# Minibinder substitutions against a Microbacteriaceae STAS domain-containing protein

The target was a STAS domain-containing protein from Microbacteriaceae.

Target sequence: MTADAESIPLLVTLGHSGDGMFNLRFPPEYRDEILSLLDDNGIEHGTIMEFSAGTDLAIEAVKFLGAGGGLVAISLMIKTFVQRHNGKRVILKRGEFEIEVAGFSEKKTEQFLQTMATEQAQRDAEWRRVVGKMPVDEND

Starting binder: DDDKPDSLYTYYMNNTLKIYLESKNRVVIVEIPDATDKEVNEINSILKEVADKFTFKELKKLIYALKNR

The two are predicted to dock like this:
Amino acid sequence: MTADAESIPLLVTLGHSGDGMFNLRFPPEYRDEILSLLDDNGIEHGTIMEFSAGTDLAIEAVKFLGAGGGLVAISLMIKTFVQRHNGKRVILKRGEFEIEVAGFSEKKTEQFLQTMATEQAQRDAEWRRVVGKMPVDEND
Amino acid sequence: DDDKPDSLYTYYMNNTLKIYLESKNRVVIVEIPDATDKEVNEINSILKEVADKFTFKELKKLIYALKNR
Repeated sequence: MTADAESIPLLVTLGHSGDGMFNLRFPPEYRDEILSLLDDNGIEHGTIMEFSAGTDLAIEAVKFLGAGGGLVAISLMIKTFVQRHNGKRVILKRGEFEIEVAGFSEKKTEQFLQTMATEQAQRDAEWRRVVGKMPVDEND
Repeated sequence: DDDKPDSLYTYYMNNTLKIYLESKNRVVIVEIPDATDKEVNEINSILKEVADKFTFKELKKLIYALKNR
């Protein structure tokens, strides 16, 4: 029993360029549940493992562009997660900005995510321009 | 070329494992299609053990060996 059991951080961070996805980072103990919720809401996703210095958070890339309901589906998945953890504070973070999800409507939660989706889309566009100019890999 | 990479990570979706090896001026992406959960766990374990020990060129050779296993 620890004081940190009162809060569950969900971090939204920039994803890998070009995929129309951003990363959701969360405590590993919720991984199976979050993956199941992503599947239940028809959200395309993939698991990331980072090996450099970093946190112990699990990382899931989640699709906000294309088929599958986009940010609406992601917002609903997050709200469902909040409902399942009624005794805990679920804090959605985007950089230095955060909301306690239970205090926000689904629409406002979606709007909070929209800022990251916009940033990711701009990064994806820049990446596509740059990749066309990169040298050929040293693959024999 | 002899420096350590800026990042090494994997991305697993739709039974395909992608391995990304990045430096300031190069990106190597290797795809391993039809990877099982067991194979993904094994590859991630290997990469976790070696990621901070080898140069970009050495890790590139390792990643291609993992693809061809």

Every structure and outcome here reflects how a prediction model saw the interface, and none was measured in a lab.

## The first strand and its surroundings

The first design combined p.Thr10Ser and p.Tyr12Phe and was predicted to bind worse than the starting binder, which remained the baseline. Both first-strand positions kept their backbone hydrogen bonds, to target Met49 and Thr47 respectively, and binder Ser10 still lay against target Phe51. The contacts did not explain the decline.

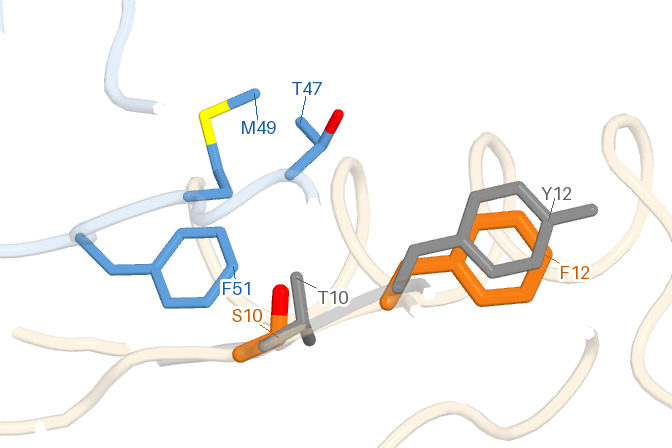
Substitutions p.Thr10Ser and p.Tyr12Phe, with old side chains in gray, new ones in orange, and target Thr47, Met49 and Phe51 in blue. Only one of the repeated predictions is pictured each time, with dashes for its possible hydrogen bonds; only those that persist from model to model count as bonds in the text.

With p.Leu8Met in the first strand and p.Asn44Tyr in the first helix, the next design was far inferior by the score. Both original residues had touched target Phe51, and binder Asn44 had also met target Met49. The variant could not be placed confidently on the target, and neither substitution could be blamed alone.

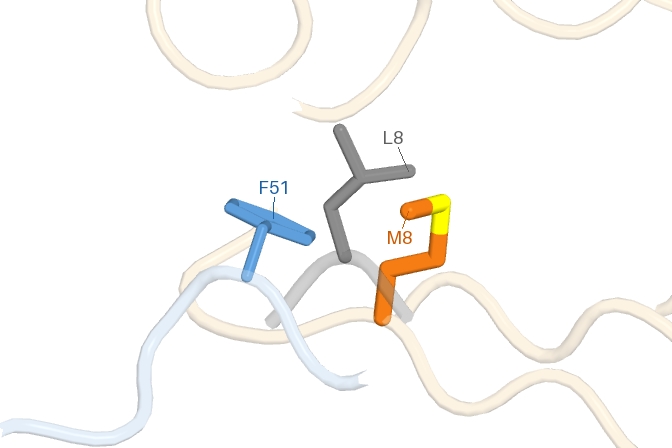
Substitution p.Leu8Met beside target Phe51.

On its own, p.Tyr12Phe left predicted binding about the same and was not kept. The backbone hydrogen bond to target Thr47 persisted, and the hydroxyl seemed dispensable. This pointed to p.Thr10Ser, alone or in combination, as the first design's liability, perhaps because serine offers less nonpolar surface to target Phe51.

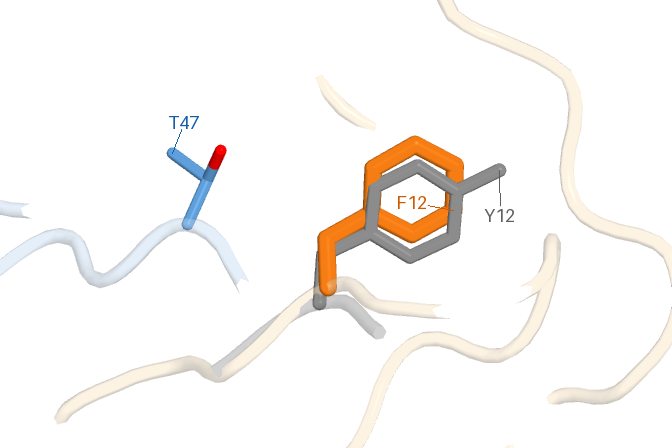
Substitution p.Tyr12Phe beside target Thr47.

Pairing p.Asp1Ser at the N-terminus with p.Glu22Asp in the second strand was expected to reduce affinity sharply. Neither original residue had a steady target contact, and the variant had no reliable binding pose, so the cause stayed unclear.

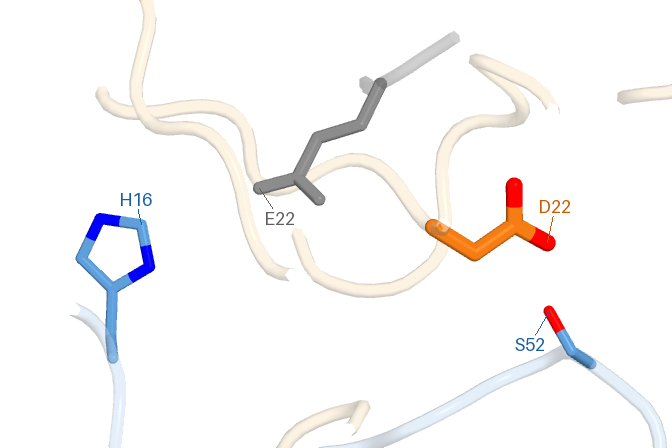
Substitution p.Glu22Asp, overlaid on the baseline pose, with target His16 and Ser52.

The design carrying p.Met13Phe and p.Thr16Gly was predicted to bind much worse. Binder Met13 had rested on target Glu44, His45 and Gly46, while second-strand Thr16 had no lasting contact. The new complex was uncertain. A rigid ring may have fitted poorly, or glycine may have loosened the strand.

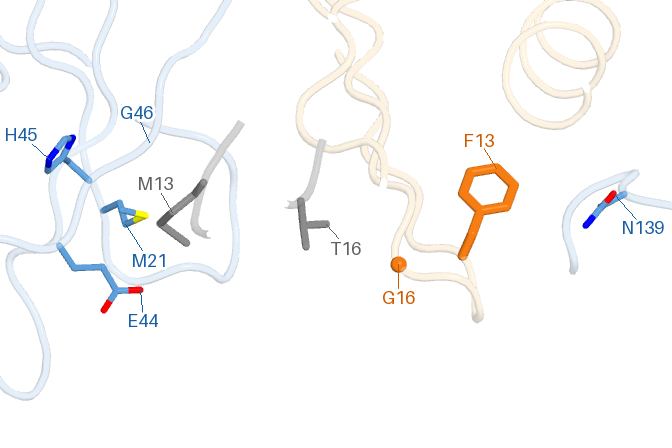
Substitutions p.Met13Phe and p.Thr16Gly, overlaid on the baseline pose, with target Met21, Glu44, His45, Gly46 and Asn139.

In the first strand, p.Tyr11Leu was expected to enhance affinity, and this design became the baseline. Leucine kept tyrosine's contacts with target Gly46 and Ile48 but gave up target Met21, which binder Met13 now reached. Binder Glu22 also gained a contact with target Trp127. A compact, branched hydrophobic side chain apparently suited this patch better than a long aromatic one.

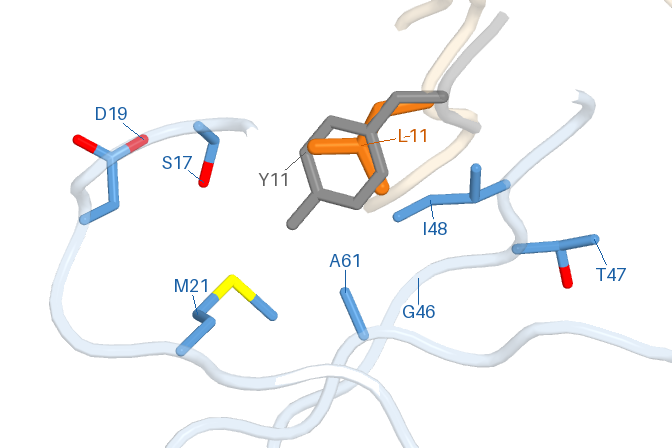
Substitution p.Tyr11Leu among target residues including Met21, Gly46, Ile48 and Ala61.

## The periphery

The loop substitution p.Asn25Asp was superior by the score and joined Leu11 in the baseline. Asparagine had only grazed target Met134, aspartate had no steady partner, and binder Glu22 lost its contact with target Trp127. The added negative charge may have mattered, but no direct contact accounted for the gain.

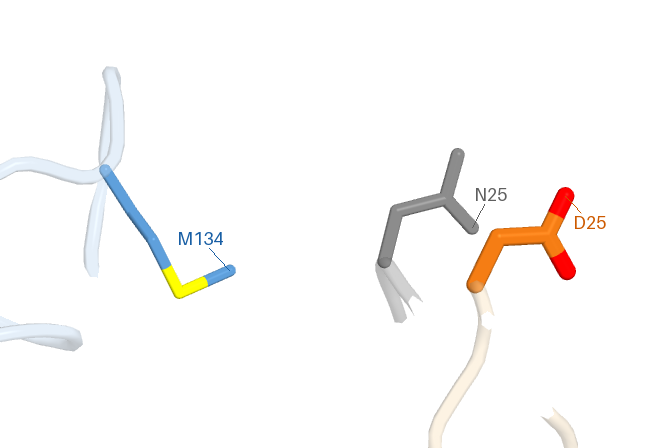
Substitution p.Asn25Asp near target Met134.

In the first helix, p.Asp37Glu made little difference to predicted binding and was set aside. The charge was conserved, and neither side chain consistently reached the target.

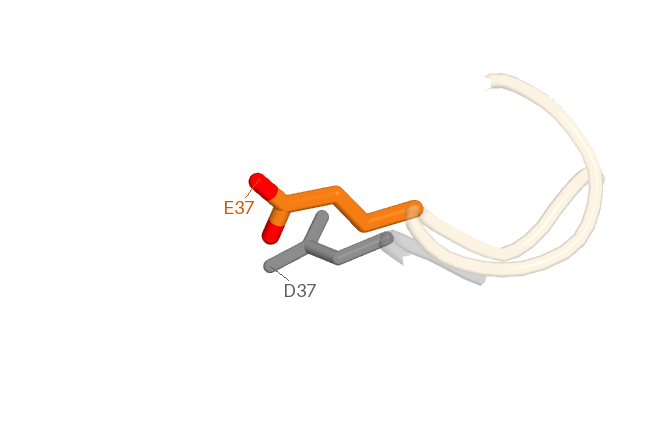
Substitution p.Asp37Glu, with no target residue close enough to draw.

The second-strand substitution p.Tyr20Leu was about level by the score, leaving the baseline unchanged. Tyrosine had leaned on target His16 and leucine did not, which suggested that this contact contributed little.

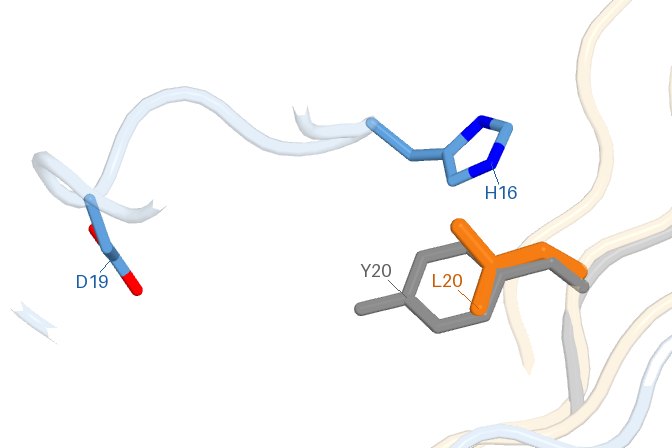
Substitution p.Tyr20Leu with target His16 and Asp19.

## Side chains along the paired strands

The p.Met13His design was expected to be a weaker binder. Histidine retained the contacts with target Met21, Glu44, His45 and Gly46, and added a hydrogen bond to that glutamate. The bond may not have repaid the cost of removing water from polar groups, or flexible methionine may have fitted better than a ring.

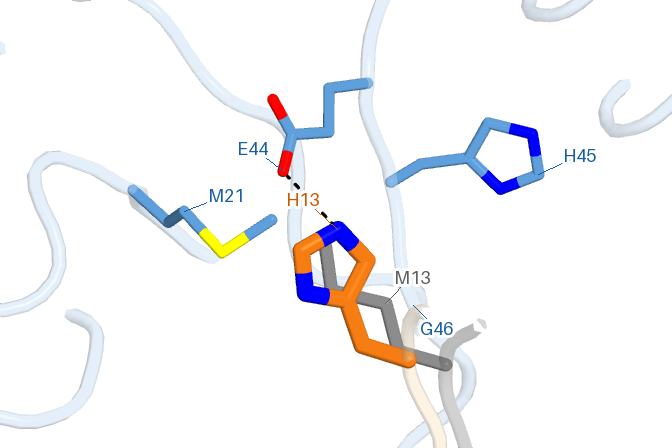
Substitution p.Met13His with target Met21, Glu44, His45 and Gly46.

With p.Leu11Ala, the binder was predicted to bind far worse. Leucine had sat against target Gly46 and Ile48, whereas alanine only brushed target Thr47 and Ile48. A methyl group was probably too small to cover the patch.

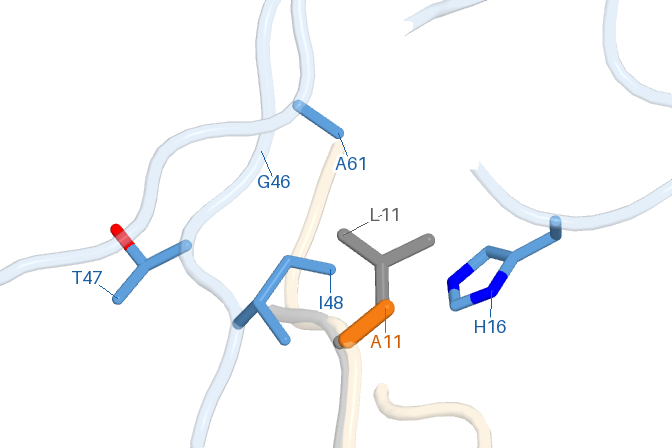
Substitution p.Leu11Ala with target His16, Gly46, Thr47, Ile48 and Ala61.

At the same position, p.Leu11Gln was far inferior by the score. Glutamine still reached target Ile48 but lost Gly46. Length alone seemed insufficient, presumably because a polar amide is a poor partner for a hydrocarbon surface.

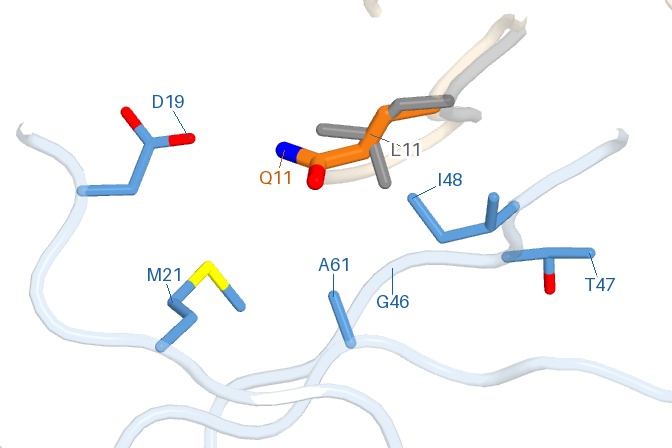
Substitution p.Leu11Gln among target residues including Met21, Gly46 and Ile48.

Together, p.Tyr9His and p.Asn44Phe were expected to reduce affinity greatly. Binder His9 still touched target His16 and Glu50 but lacked the hydrogen bond that tyrosine had made to target His16 in this baseline. Binder Phe44 met target Met49 and Phe51, as asparagine had. Either the smaller ring at position 9 or the extra bulk at 44 could have been responsible.

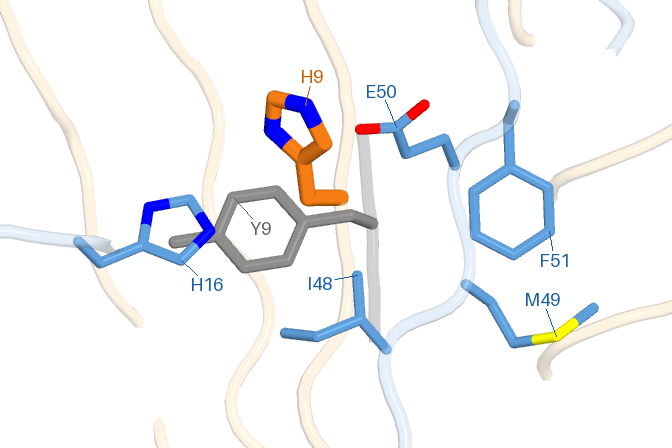
Substitution p.Tyr9His with target His16, Glu50 and neighboring residues.

## Loops, helices and the strand face

The loop substitution p.Thr36Ser left expected affinity essentially unchanged and was not adopted. Neither residue engaged the target steadily.

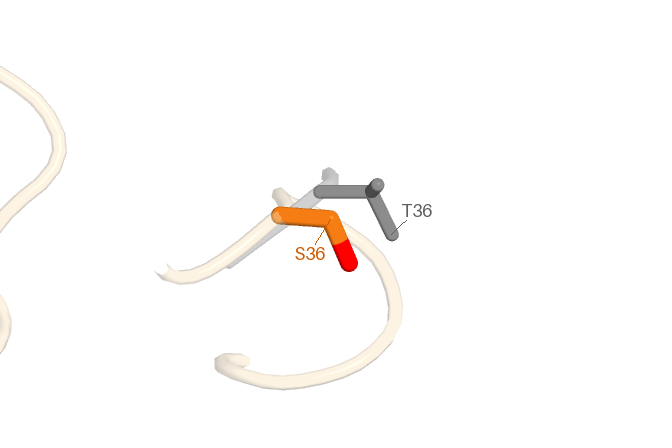
Substitution p.Thr36Ser, with no target residue in drawing range.

A design with p.Tyr9Lys and p.Leu11Ala was expected to be a much weaker binder. Lysine formed a salt bridge with target Glu50 but lost the packing and hydrogen bond with target His16, while alanine again barely reached target Thr47 and Ile48. Because p.Leu11Ala alone had caused a large drop, lysine's own effect was unclear, although its salt bridge did not rescue the design.

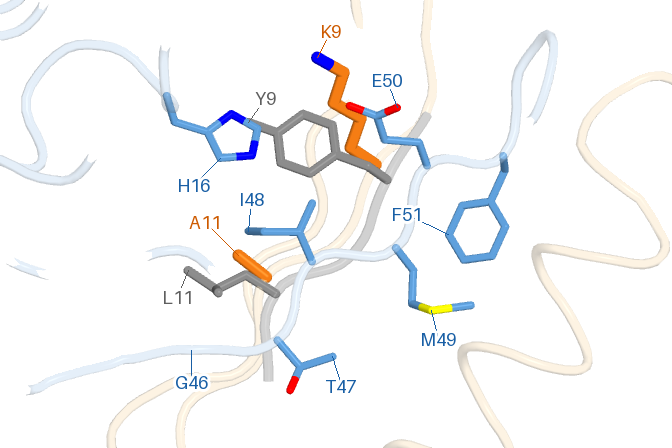
Substitutions p.Tyr9Lys and p.Leu11Ala with target His16 and the stretch from Gly46 to Phe51.

Combining p.Pro5Tyr in the N-terminal loop with p.Asn41Asp in the first helix gave a design predicted to bind better, and both entered the baseline. Neither position held a steady target contact before or after. The contacts therefore offered no explanation, and the credit could not be divided.

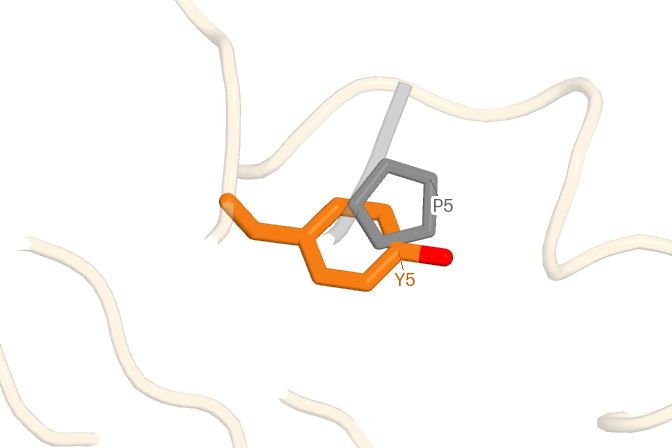
Substitution p.Pro5Tyr, with no target residue near enough to show.

On this baseline, p.Leu11Gly was predicted to bind far worse. Leucine's packing against target Gly46 and Ile48 gave way to faint contact with target Thr47 and Ile48. Binder Tyr9 gained a hydrogen bond to target His16, but this evidently could not make up for the missing side chain.

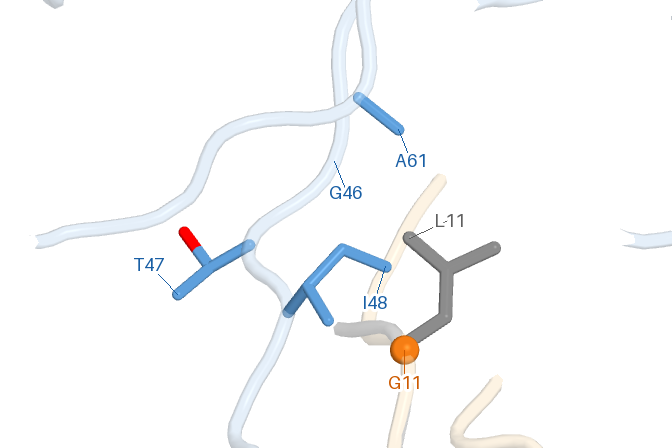
Substitution p.Leu11Gly with target Gly46, Thr47, Ile48 and Ala61.

The p.Leu11Met design was inferior by the score. Methionine preserved the contacts with target Gly46 and Ile48, but the binder shifted and its Val27 lost touch with target Met134. Hydrophobicity may have made this loss milder than glutamine's, while the unbranched chain probably fitted less well than leucine.

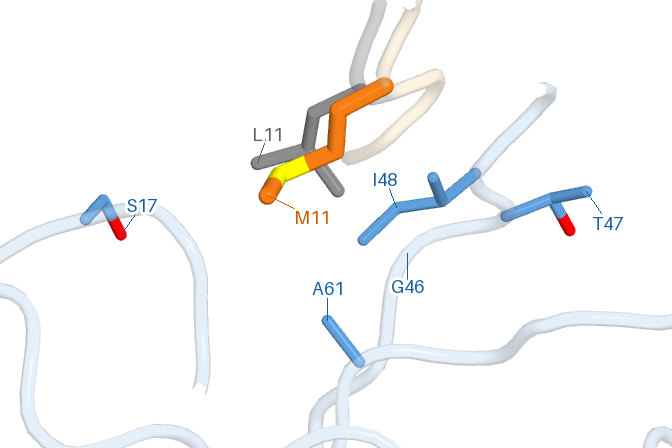
Substitution p.Leu11Met with target Ser17, Gly46, Thr47, Ile48 and Ala61.

The pair p.Thr10Met and p.Lys60Arg was predicted to bind about as well as the baseline and was not carried forward. Binder Met10 kept the backbone hydrogen bond to target Met49 and the contact with target Phe51, and both it and binder Val40 gained packing against target Met49. In the second helix, arginine preserved lysine's salt bridge with target Asp137. The extra contacts brought no evident net benefit.

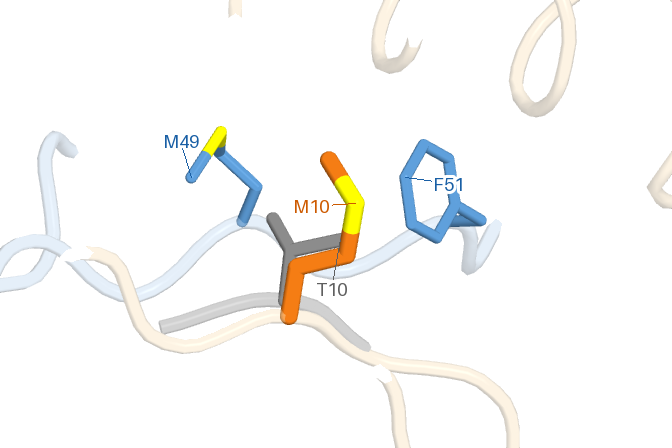
Substitution p.Thr10Met with target Met49 and Phe51.

## The whole interface

The best design carried p.Pro5Tyr, p.Tyr11Leu, p.Asn25Asp and p.Asn41Asp. It was far superior to the starting binder by the score, and its interface was predicted with confidence.

Final binder: DDDKYDSLYTLYMNNTLKIYLESKDRVVIVEIPDATDKEVDEINSILKEVADKFTFKELKKLIYALKNR

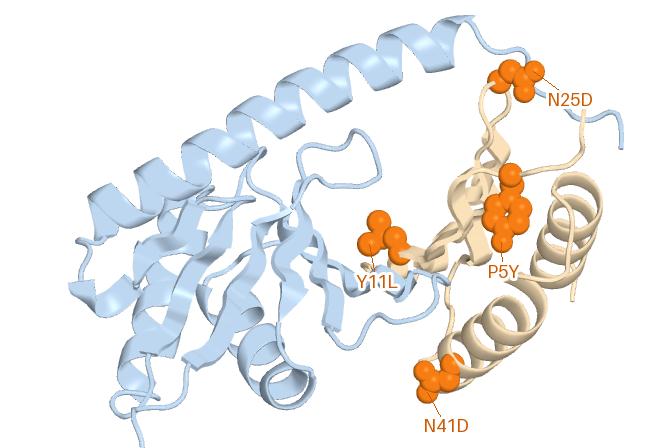
The final complex, with the target in pale blue, the binder in pale orange and side chains that differ from the start as orange spheres.

The predictions favored a binder strand paired with the target's strand, through backbone hydrogen bonds from binder Thr10 and Tyr12 to target Met49 and Thr47. The clearest preference was at binder position 11, where medium-sized, branched, hydrophobic leucine covered target Gly46 and Ile48. Flexible methionine was favored over histidine at position 13, against target Met21 and Glu44 to Gly46. Aromatic Tyr9 was retained beside target His16 and Glu50, and position 12 accepted tyrosine or phenylalanine.

Binder Leu8, Thr10, Asn44, Leu47, Lys48 and Ala51 surrounded target Phe51, with methionine apparently tolerated at position 10. Further out, binder Glu22 and Val27 met target Trp127, Val27 also touched target Met134, and a positive side chain at binder position 60 paired with target Asp137.

The predictions disfavored small or polar residues at binder position 11 most clearly, with tyrosine and methionine also trailing leucine. Serine at 10, phenylalanine at 13, aromatic rings at 44 and replacements for Tyr9 appeared only in inferior designs, though always alongside another substitution. An added hydrogen bond or salt bridge did not guarantee better predicted binding, while substitutions without steady target contacts could shift it either way.